# Side-chain choices in a minibinder for a polysaccharide deacetylase

An arginine sits in a loop at this site, a positive charge with a tryptophan and a phenylalanine for neighbours. It belongs to the target, a bacterial polysaccharide deacetylase family protein.

Target sequence: MLFLSHMLLLYPTLAPNSQWLGPVVTRFATDKKELWLTIDDGPADDTHSLLDLFDRRDVRATFFVKGVLAAERPDDIRAIVARGHSVANHSHTHPSATFWCLLPSRIASEIVRCNEVLTTLTGTSPRWFRAPVGHKNLFVHVVLKHARMRLIGWTARGFDAVISDPRHVLGHMLPHVKPRAILVLHQGRAHSLRVIEHVVVALQERGYSFVVPDDDALRNTNR

Starting minibinder, 64 residues: MNEFSKQIKAELEKVVDKADDEVEDEVDEQVSHILEVMKDEDTDNPAVRRSLRVMLAFIKSLVA

Structure prediction before any mutation:
């Protein structure tokens, strides 16, 4: 009984797409063969190379950025927006080990401080949040509801935070790729640019295009 | 790699070996989370170690 109740409390906290504690967006609405590419953990040294790749490939993407890195690289944030992409909140310091167990004031600080940086740099308050490693608790949902923000999960991931071979990353993603899929990849690793390029090219060869949805396309999409 | 990290990786291998097709996707996701934390964080930090042990206990419950 006690063991099972502890596991029941841990599942919605540690399972990124679980909606037991509140809504998580894992797909977007479209009637076209479209994907939403999302890039976590930036900005970083590879930001401009990624923007150049996306211009060459006609890709639009969302960058979920860490607040501390955005503050250190304000020109990268401005370039992302100026070149037609969106910027979203990936917490301020990205406490990947402990975010799921932070108290409400620390969770609010992580979200609000990142929002403040991004609002100053872009002129608009972010509407989308993704938690470090996708872990969350009830207080994350309370803070996001108050801020009128959405928690963004994903449909397909390649595990490129730990896997460097582009073929293996693509192999993990492909079974989950279909229209309306939200894809997550990461920047700032030695392999990031190669992996992201490989995935983009392979999916374009399969007839997909890469768009950033309007916020309205995210309502009621978890069916 | 320190001894704690080696122990965690060994436990992850056991979990992966025990996973059947019904839980494989969730096990892969949780293994990736643990490995990402171990790359991102200082694994000599006691708070990080406690969190990794909780995550490991959770993933073990998926194959129990």
């Amino acid at each position: 009984m006690l063991f099972l109740s502890h596991m029941l409390l841990l599942y919605p906290t540690l399972a990124p797409n679980s909606q037991w504690l509140g809504p998580v967006v894992t797909r977007f609405a479209t009637d076209k063969k479209e994907l939403w590419l999302t890039i976590d953990d930036g900005p970083a040294d590879d930001t401009h190379s990624l923007l150049d790749l996306f211009d060459r490939r006609d890709v639009r993407a969302t960058f979920f950025v860490k607040g501390v890195l955005a503050a250190e690289r304000p020109d990268d944030i401005r370039a992302i927006v100026a070149r037609g992409h969106s910027v979203a909140n990936h917490s301020h310091t990205h406490p990947s080990a402990t975010f799921w167990c932070l108290l409400p004031s620390r969770i609010a600080s992580e979200i609000v401080r990142c929002n403040e940086v991004l609002t100053t740099l872009t002129g608009t308050s972010p509407r989308w949040f993704r938690a470090p490693v996708g872990h969350k608790n009830l207080f994350v949902h309370v803070v996001l509801k108050h801020a009128r923000m959405r928690l963004i999960g994903w449909t397909a991931r390649g595990f490129d935070a730990v896997i460097s071979d582009p073929r293996h990353v693509l192999g993990h993603m492909l079974p989950h790729v279909k229209p309306r899929a939200i894809l997550v990849l990461h920047q700032g690793r030695a392999h990031s640019l190669r992996v992201i390029e490989h995935v983009v090219v392979a999916l374009q060869e399969r007839g997909y295009s890469f768009v950033v949805p309007d916020d309205d396309a995210l309502r009621n999409t978890n069916r | 790699m320190n001894e704690f990290s080696k122990q965690i990786k060994a436990e992850l291998e056991k979990v992966v070996d025990k996973a059947d097709d019904e839980v494989e996707d969730e096990v892969d996701e949780q293994v990736s989370h643990i490995l990402e934390v171990m790359k991102d964080e200082d694994t000599d930090n006691p708070a990080v170690r406690r969190s990794l042990r909780v995550m490991l206990a959770f993933i073990k419950s998926l194959v129990a």

All structures and binding effects here are computed, not measured, and may be mistaken. Each candidate makes substitutions in the baseline, the best binder so far.

## 1. Met55 to Gln

In which direction, if any, does Met55 to Gln move binding?

Result: Predicted binding shows no clear change. Neither this candidate nor the starting design can be placed reliably on the target, so there are no contacts to compare. The start remains the baseline.

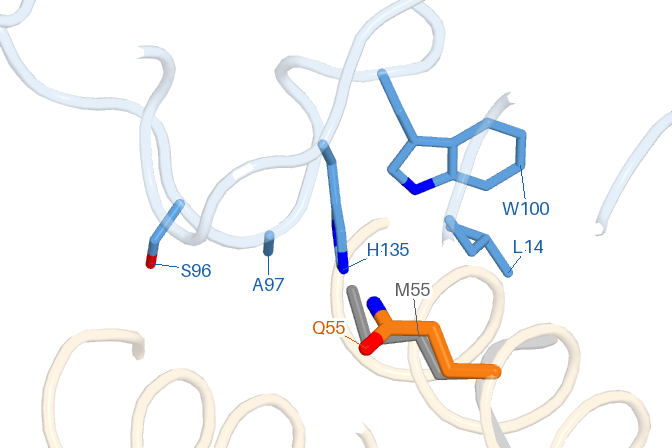
Met55 to Gln, with the old side chain gray, the new one orange, and target Leu14, Trp100 and His135 blue. Throughout, dashed lines are the polar contacts of just the one model drawn; a bond that most other predictions lack is treated as absent in the text.

## 2. Lys39 to Gln

Does Lys39 to Gln tend to improve or spoil binding?

Result: It improves predicted binding and is carried forward. A credible pose emerges, with Gln39 in helix 2 hydrogen-bonding to the backbone of target Ala161. That bond need not be the cause, since removing lysine's positive charge may be what helps.

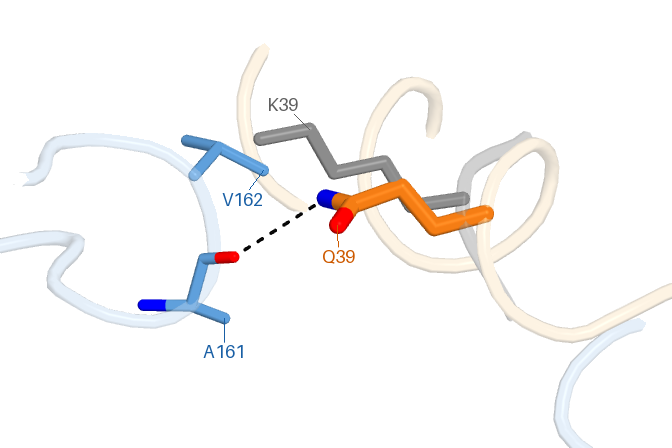
Lys39 to Gln beside target Ala161 and Val162.

## 3. Asp28 to Ser and Ala47 to Ser

True or false: with Asp28 to Ser and Ala47 to Ser, the candidate binds less tightly than the baseline?

Result: False; modelled binding is roughly equal. Position 28 in helix 2 still rests against target Phe159, and position 47 in helix 3 still grazes target Thr98. Neither substitution is kept.

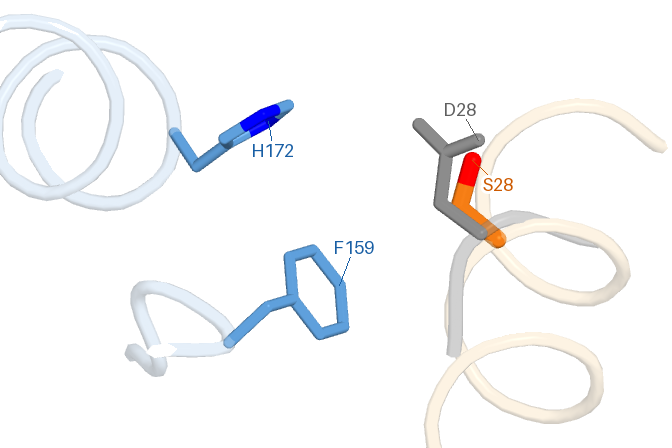
Asp28 to Ser with target Phe159 and His172.

## 4. Asp25 to Met

If only substitutions that improve binding are worth making, does Asp25 to Met qualify?

Result: It doesn't; predicted binding goes down. In helix 2, methionine presses against target His176, which aspartate only brushes. However, binder Asp28 and Leu35 lose their packing with target Phe159 and Val162, respectively, which may outweigh the gain. Asp25 stays.

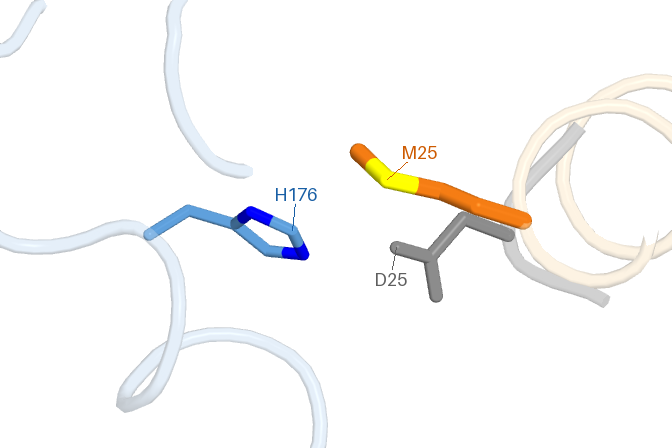
Asp25 to Met beside target His176.

## 5. Glu29 to Tyr

Is the effect of Glu29 to Tyr on affinity positive, negative or null?

Result: The predicted effect is negative. Glu29, in helix 2, hydrogen-bonds to target Trp154 and forms a salt bridge with target Arg157. Tyrosine extends the packing to target Phe159 but gives up both polar links, apparently a poor exchange. Glu29 stays.

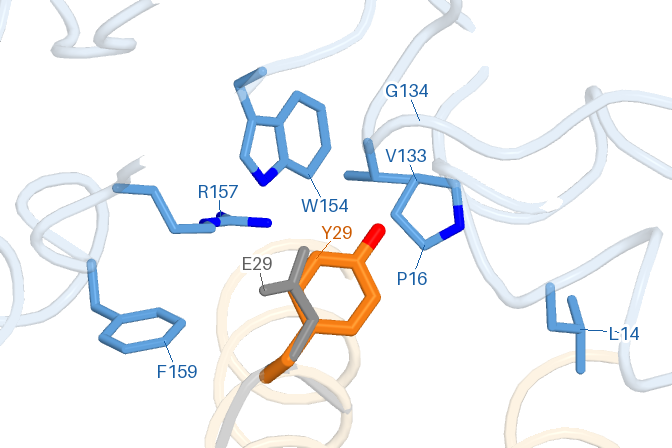
Glu29 to Tyr among target Pro16, Trp154, Arg157 and Phe159.

## 6. Val37 to Ile

Does Val37 to Ile favour or disfavour binding?

Result: It favours computed binding and joins the baseline. This helix 2 position keeps its contacts with target Ser96 and Ala97 and now reaches target Val133, so the extra carbon probably improves the fit. Meanwhile, target Arg157 trades a hydrogen bond with binder His33 for one with the backbone of binder Asp25.

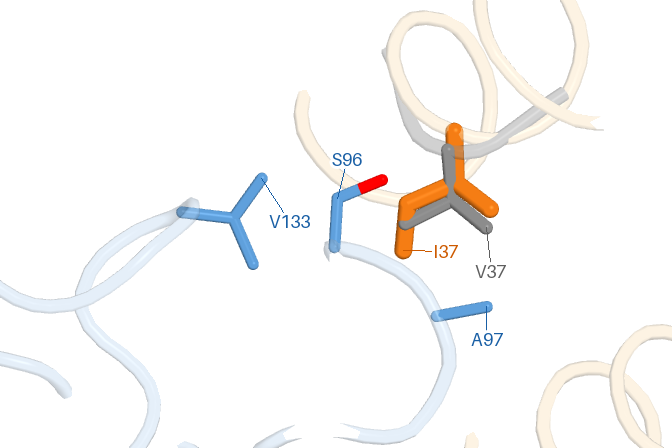
Val37 to Ile with target Ser96, Ala97 and Val133.

## 7. His33 to Asn and Met55 to Gln

Which way, if either, does binding move with His33 to Asn plus Met55 to Gln?

Result: Upward; predicted binding improves greatly, and both are kept. In helix 2, Asn33 preserves histidine's packing against target Val133 and the hydrogen bond to that residue's backbone, while bonding to target Arg157 in place of target His135. In helix 3, Gln55 lies against target Leu14 and His135, as methionine does.

Binder Glu36 also gains a salt bridge with target Arg157, although binder Asp25 loses its backbone bond there and binder Glu29 leaves target Pro16. A better polar network around the arginine may explain the gain, but neither substitution is tested alone on this baseline, so neither can claim the credit.

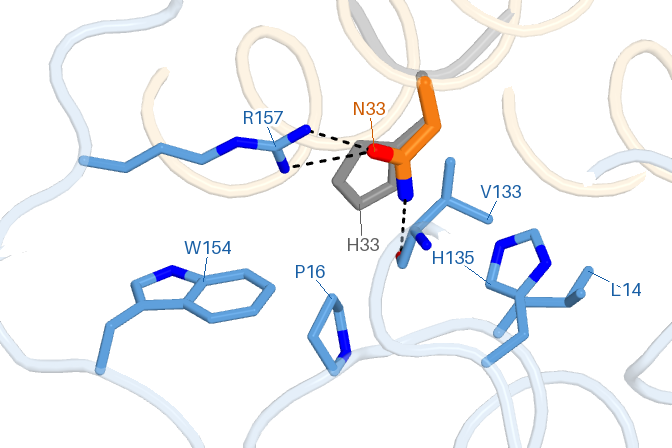
His33 to Asn among target Val133, His135 and Arg157.

## 8. Asp40 to Glu

Is Asp40 to Glu likely to improve binding or spoil it?

Result: It seems to do neither in the prediction. Aspartate, in helix 2, scarcely reaches the target, whereas glutamate hydrogen-bonds to target His94 and Ser96 and pairs with target Arg189. It also approaches target Asp41, whose like charge may cancel the benefit. Asp40 stays.

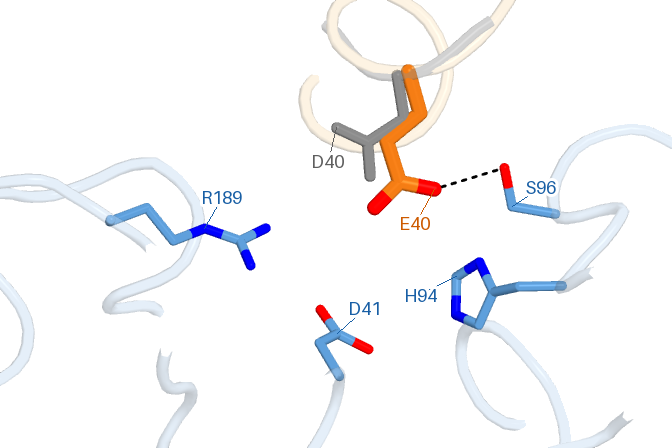
Asp40 to Glu with target Asp41, His94, Ser96 and Arg189.

## 9. Asn45 to Asp

True or false: the Asn45 to Asp candidate binds less tightly than the baseline?

Result: False; expected binding is about equal. Neither side chain makes lasting contact with the target from this binder loop, and Asn45 stays.

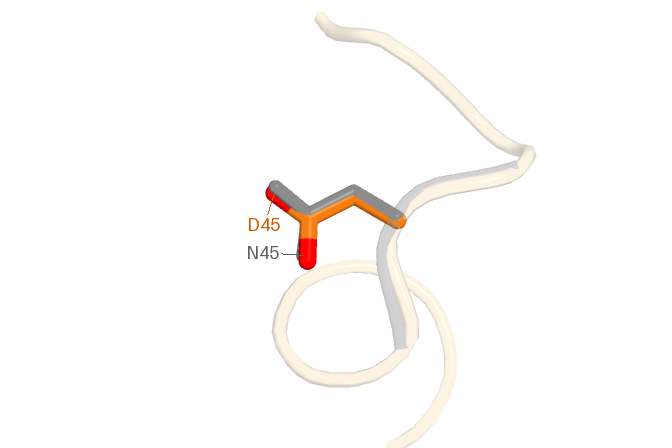
Asn45 to Asp, with no target residue near enough to draw.

## 10. Glu26 to Val

On a budget reserved for improved binding, does Glu26 to Val qualify?

Result: It doesn't; predicted binding is flat. Glu26, in helix 2, skims target Tyr11, Ala15 and Pro16, while valine skims only the tyrosine. Packing gained elsewhere, at target Pro16 and Leu14, may balance losses at target Phe159 and His135. Glu26 stays.

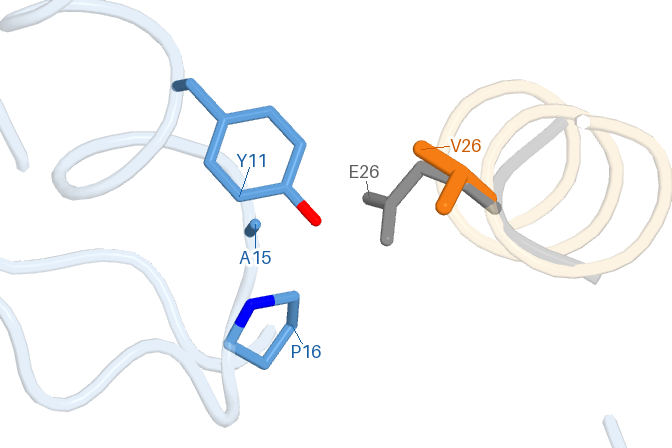
Glu26 to Val near target Tyr11, Ala15 and Pro16.

## 11. Ser32 to Gly

Does Ser32 to Gly have a positive, negative or null effect on affinity?

Result: The computed effect is positive, and Gly32 enters the baseline. Serine, in helix 2, leans on target Phe159, whereas glycine only grazes it and target Arg157. The backbone of binder Glu29 gains a hydrogen bond to that arginine, perhaps because there is more room.

Yet binder Asp28 and Glu29 stop packing against target Phe159, binder Glu36 loses a salt bridge with target Arg189, and binder Asp40 nears target Asp41. The contacts do not fully explain the improvement.

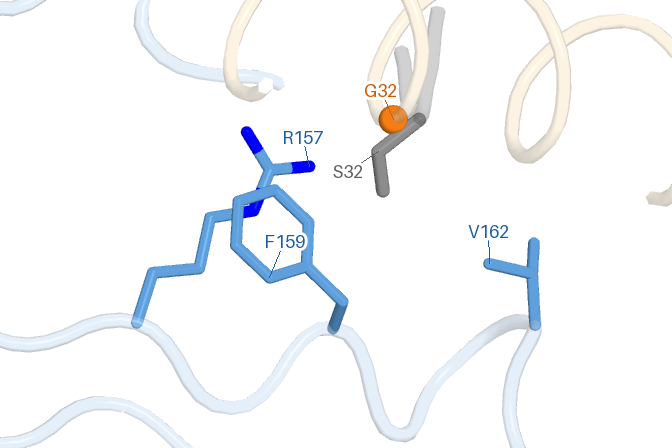
Ser32 to Gly with target Arg157, Phe159 and Val162.

## 12. Glu36 to Tyr

Is binding favoured or disfavoured by Glu36 to Tyr?

Result: Neither, as modelled. In helix 2, tyrosine removes a like-charge encounter with target Asp41 and hydrogen-bonds to it and to target His94, but forfeits the salt bridge with target Arg157. Nearby binder residues also gain and lose polar links, so the changes plausibly cancel. Glu36 stays.

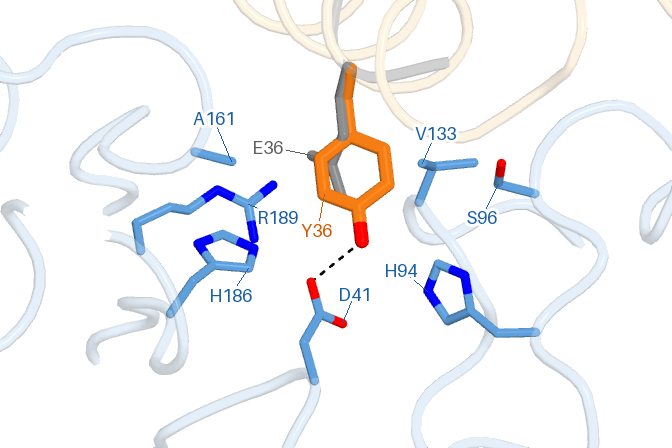
Glu36 to Tyr among target Asp41, His94, Val133 and Ala161.

## 13. Glu26 to Phe and Glu29 to Leu

In which direction, if any, do Glu26 to Phe and Glu29 to Leu shift binding?

Result: Downward; predicted binding deteriorates, and neither is kept. Phe26 adds packing with target Tyr11 and Leu14. Leu29 retains the backbone bond to target Arg157 but loses the salt bridge, along with the hydrogen bond to target Trp154. Those losses are a likely cause, echoing candidate 5, though the paired substitutions cannot be separated.

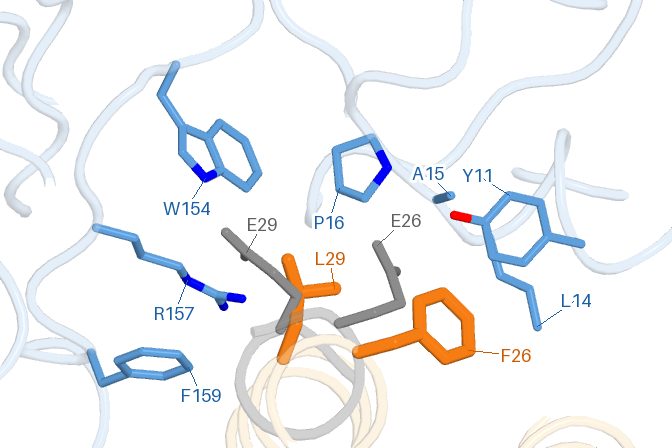
Glu26 to Phe and Glu29 to Leu with target Tyr11, Leu14, Trp154 and Arg157.

## 14. Asp28 to Glu

Would Asp28 to Glu tend to improve or spoil binding?

Result: It is predicted to do neither. Aspartate now only brushes target Phe159 and His172, while the longer glutamate packs against the first and hydrogen-bonds to the second. These added contacts leave the unchanged outcome unexplained. Asp28 stays.

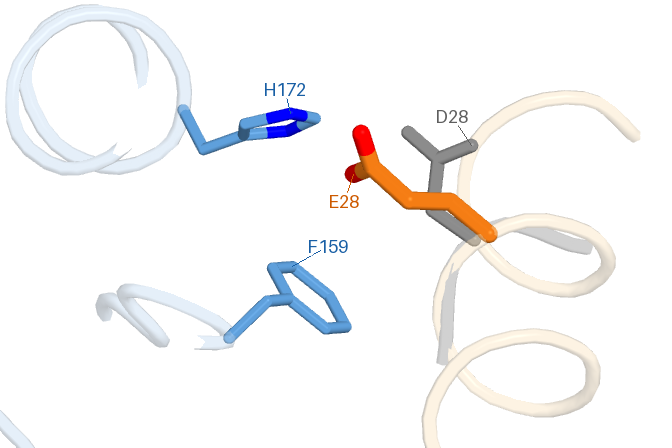
Asp28 to Glu beside target Phe159 and His172.

## 15. Glu29 to Trp

True or false: the Glu29 to Trp candidate binds less tightly than the baseline?

Result: True, it is predicted to bind less tightly. The large ring spreads over target Pro16, Asn17, Trp154 and Phe159, but glutamate's salt bridge and side-chain hydrogen bond disappear, and binder Glu36 comes away from target Val133. Bulk again seems unable to replace the carboxylate. Glu29 stays.

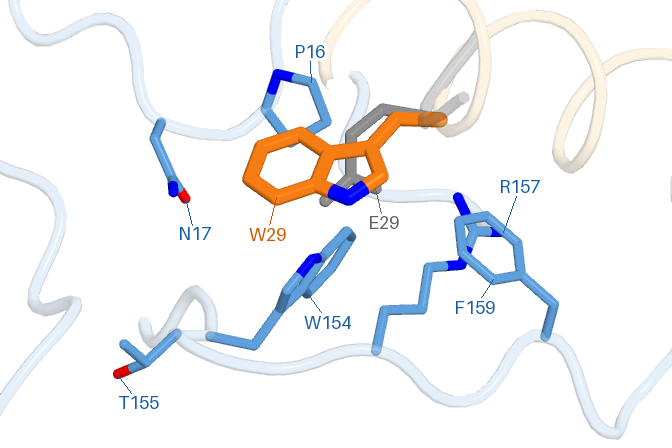
Glu29 to Trp among target Pro16, Asn17, Trp154, Arg157 and Phe159.

## 16. Val48 to Thr

If a substitution must improve binding to earn its place, does Val48 to Thr qualify?

Result: It doesn't; computed binding is level. Threonine, similar in shape, keeps this helix 3 position against target Ala97, although binder Glu41 loses its hydrogen bond to that residue's backbone. Val48 stays.

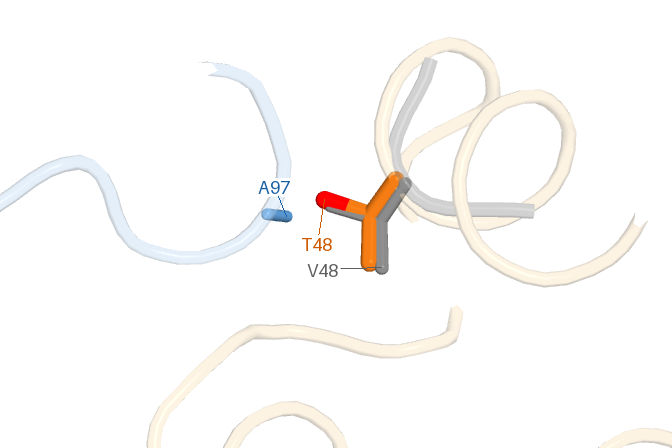
Val48 to Thr beside target Ala97.

## 17. Gln39 to Ala

Is the effect of Gln39 to Ala on affinity positive, negative or null?

Result: The predicted effect is null. Alanine gives up the hydrogen bond to the backbone of target Ala161 at no evident cost, suggesting that candidate 2 benefits mainly from shedding lysine. Gln39 stays.

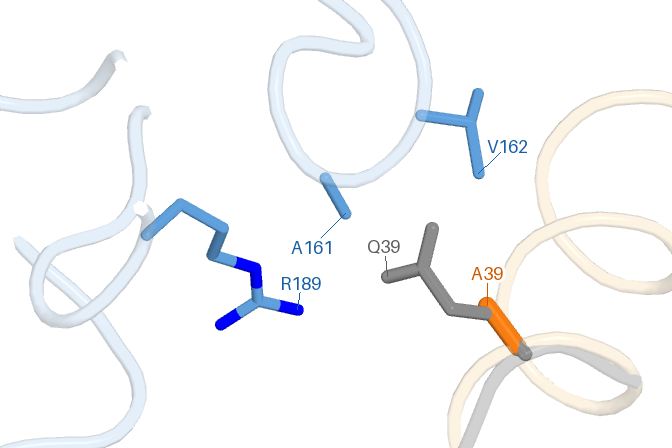
Gln39 to Ala with target Ala161, Val162 and Arg189.

## 18. Ala47 to Ser

Does Ala47 to Ser alone favour or disfavour binding?

Result: It does neither in the model. Both small side chains make only glancing contact with target Thr98, and Ala47 stays.

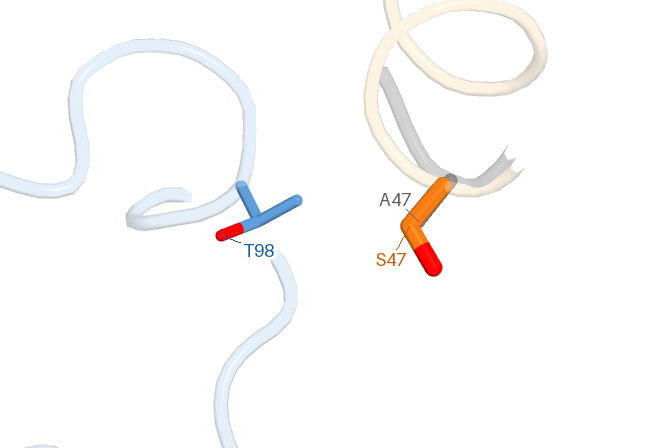
Ala47 to Ser beside target Thr98.

## The final design

Candidate 11 is the best overall, carrying Ser32 to Gly, His33 to Asn, Val37 to Ile, Lys39 to Gln and Met55 to Gln. It is predicted to bind far better than the start, with a confidently modelled interface.

Final sequence: MNEFSKQIKAELEKVVDKADDEVEDEVDEQVGNILEIMQDEDTDNPAVRRSLRVQLAFIKSLVA

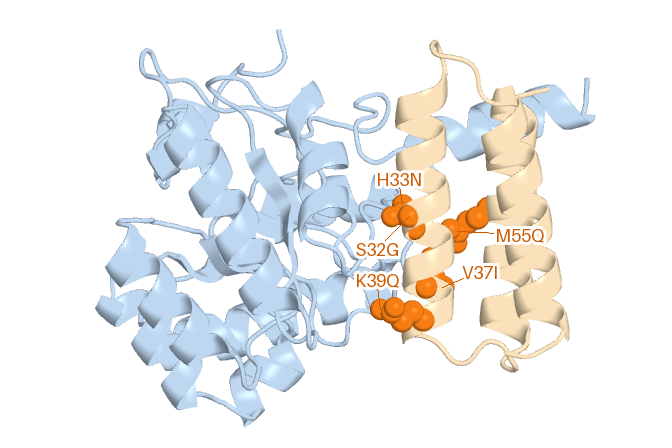
The final complex, with the target pale blue, the binder pale orange and side chains that differ from the start as orange spheres.

## What this target wants

The predictions favour a polar network around target Arg157, supplied by binder helix 2. The clearest preference is for glutamate at position 29, which links that arginine and target Trp154. Binder Asn33 and Glu36 join the network, though tyrosine is tolerated at 36. The same helix does best with glycine at 32, isoleucine at 37 to reach target Val133, and a neutral residue at 39.

Helix 3 supplies a largely nonpolar contact surface. Binder Val54 and Phe58, both untested, together cover target Leu10, Tyr11, Leu14 and Trp100, while binder Gln55 rests against target Leu14 and His135.

The predictions discourage aromatic or other hydrophobic replacements at binder position 29, methionine at 25 and lysine at 39. Extra packing appears to offer little when it displaces a well-placed charge pair or disturbs neighbouring contacts.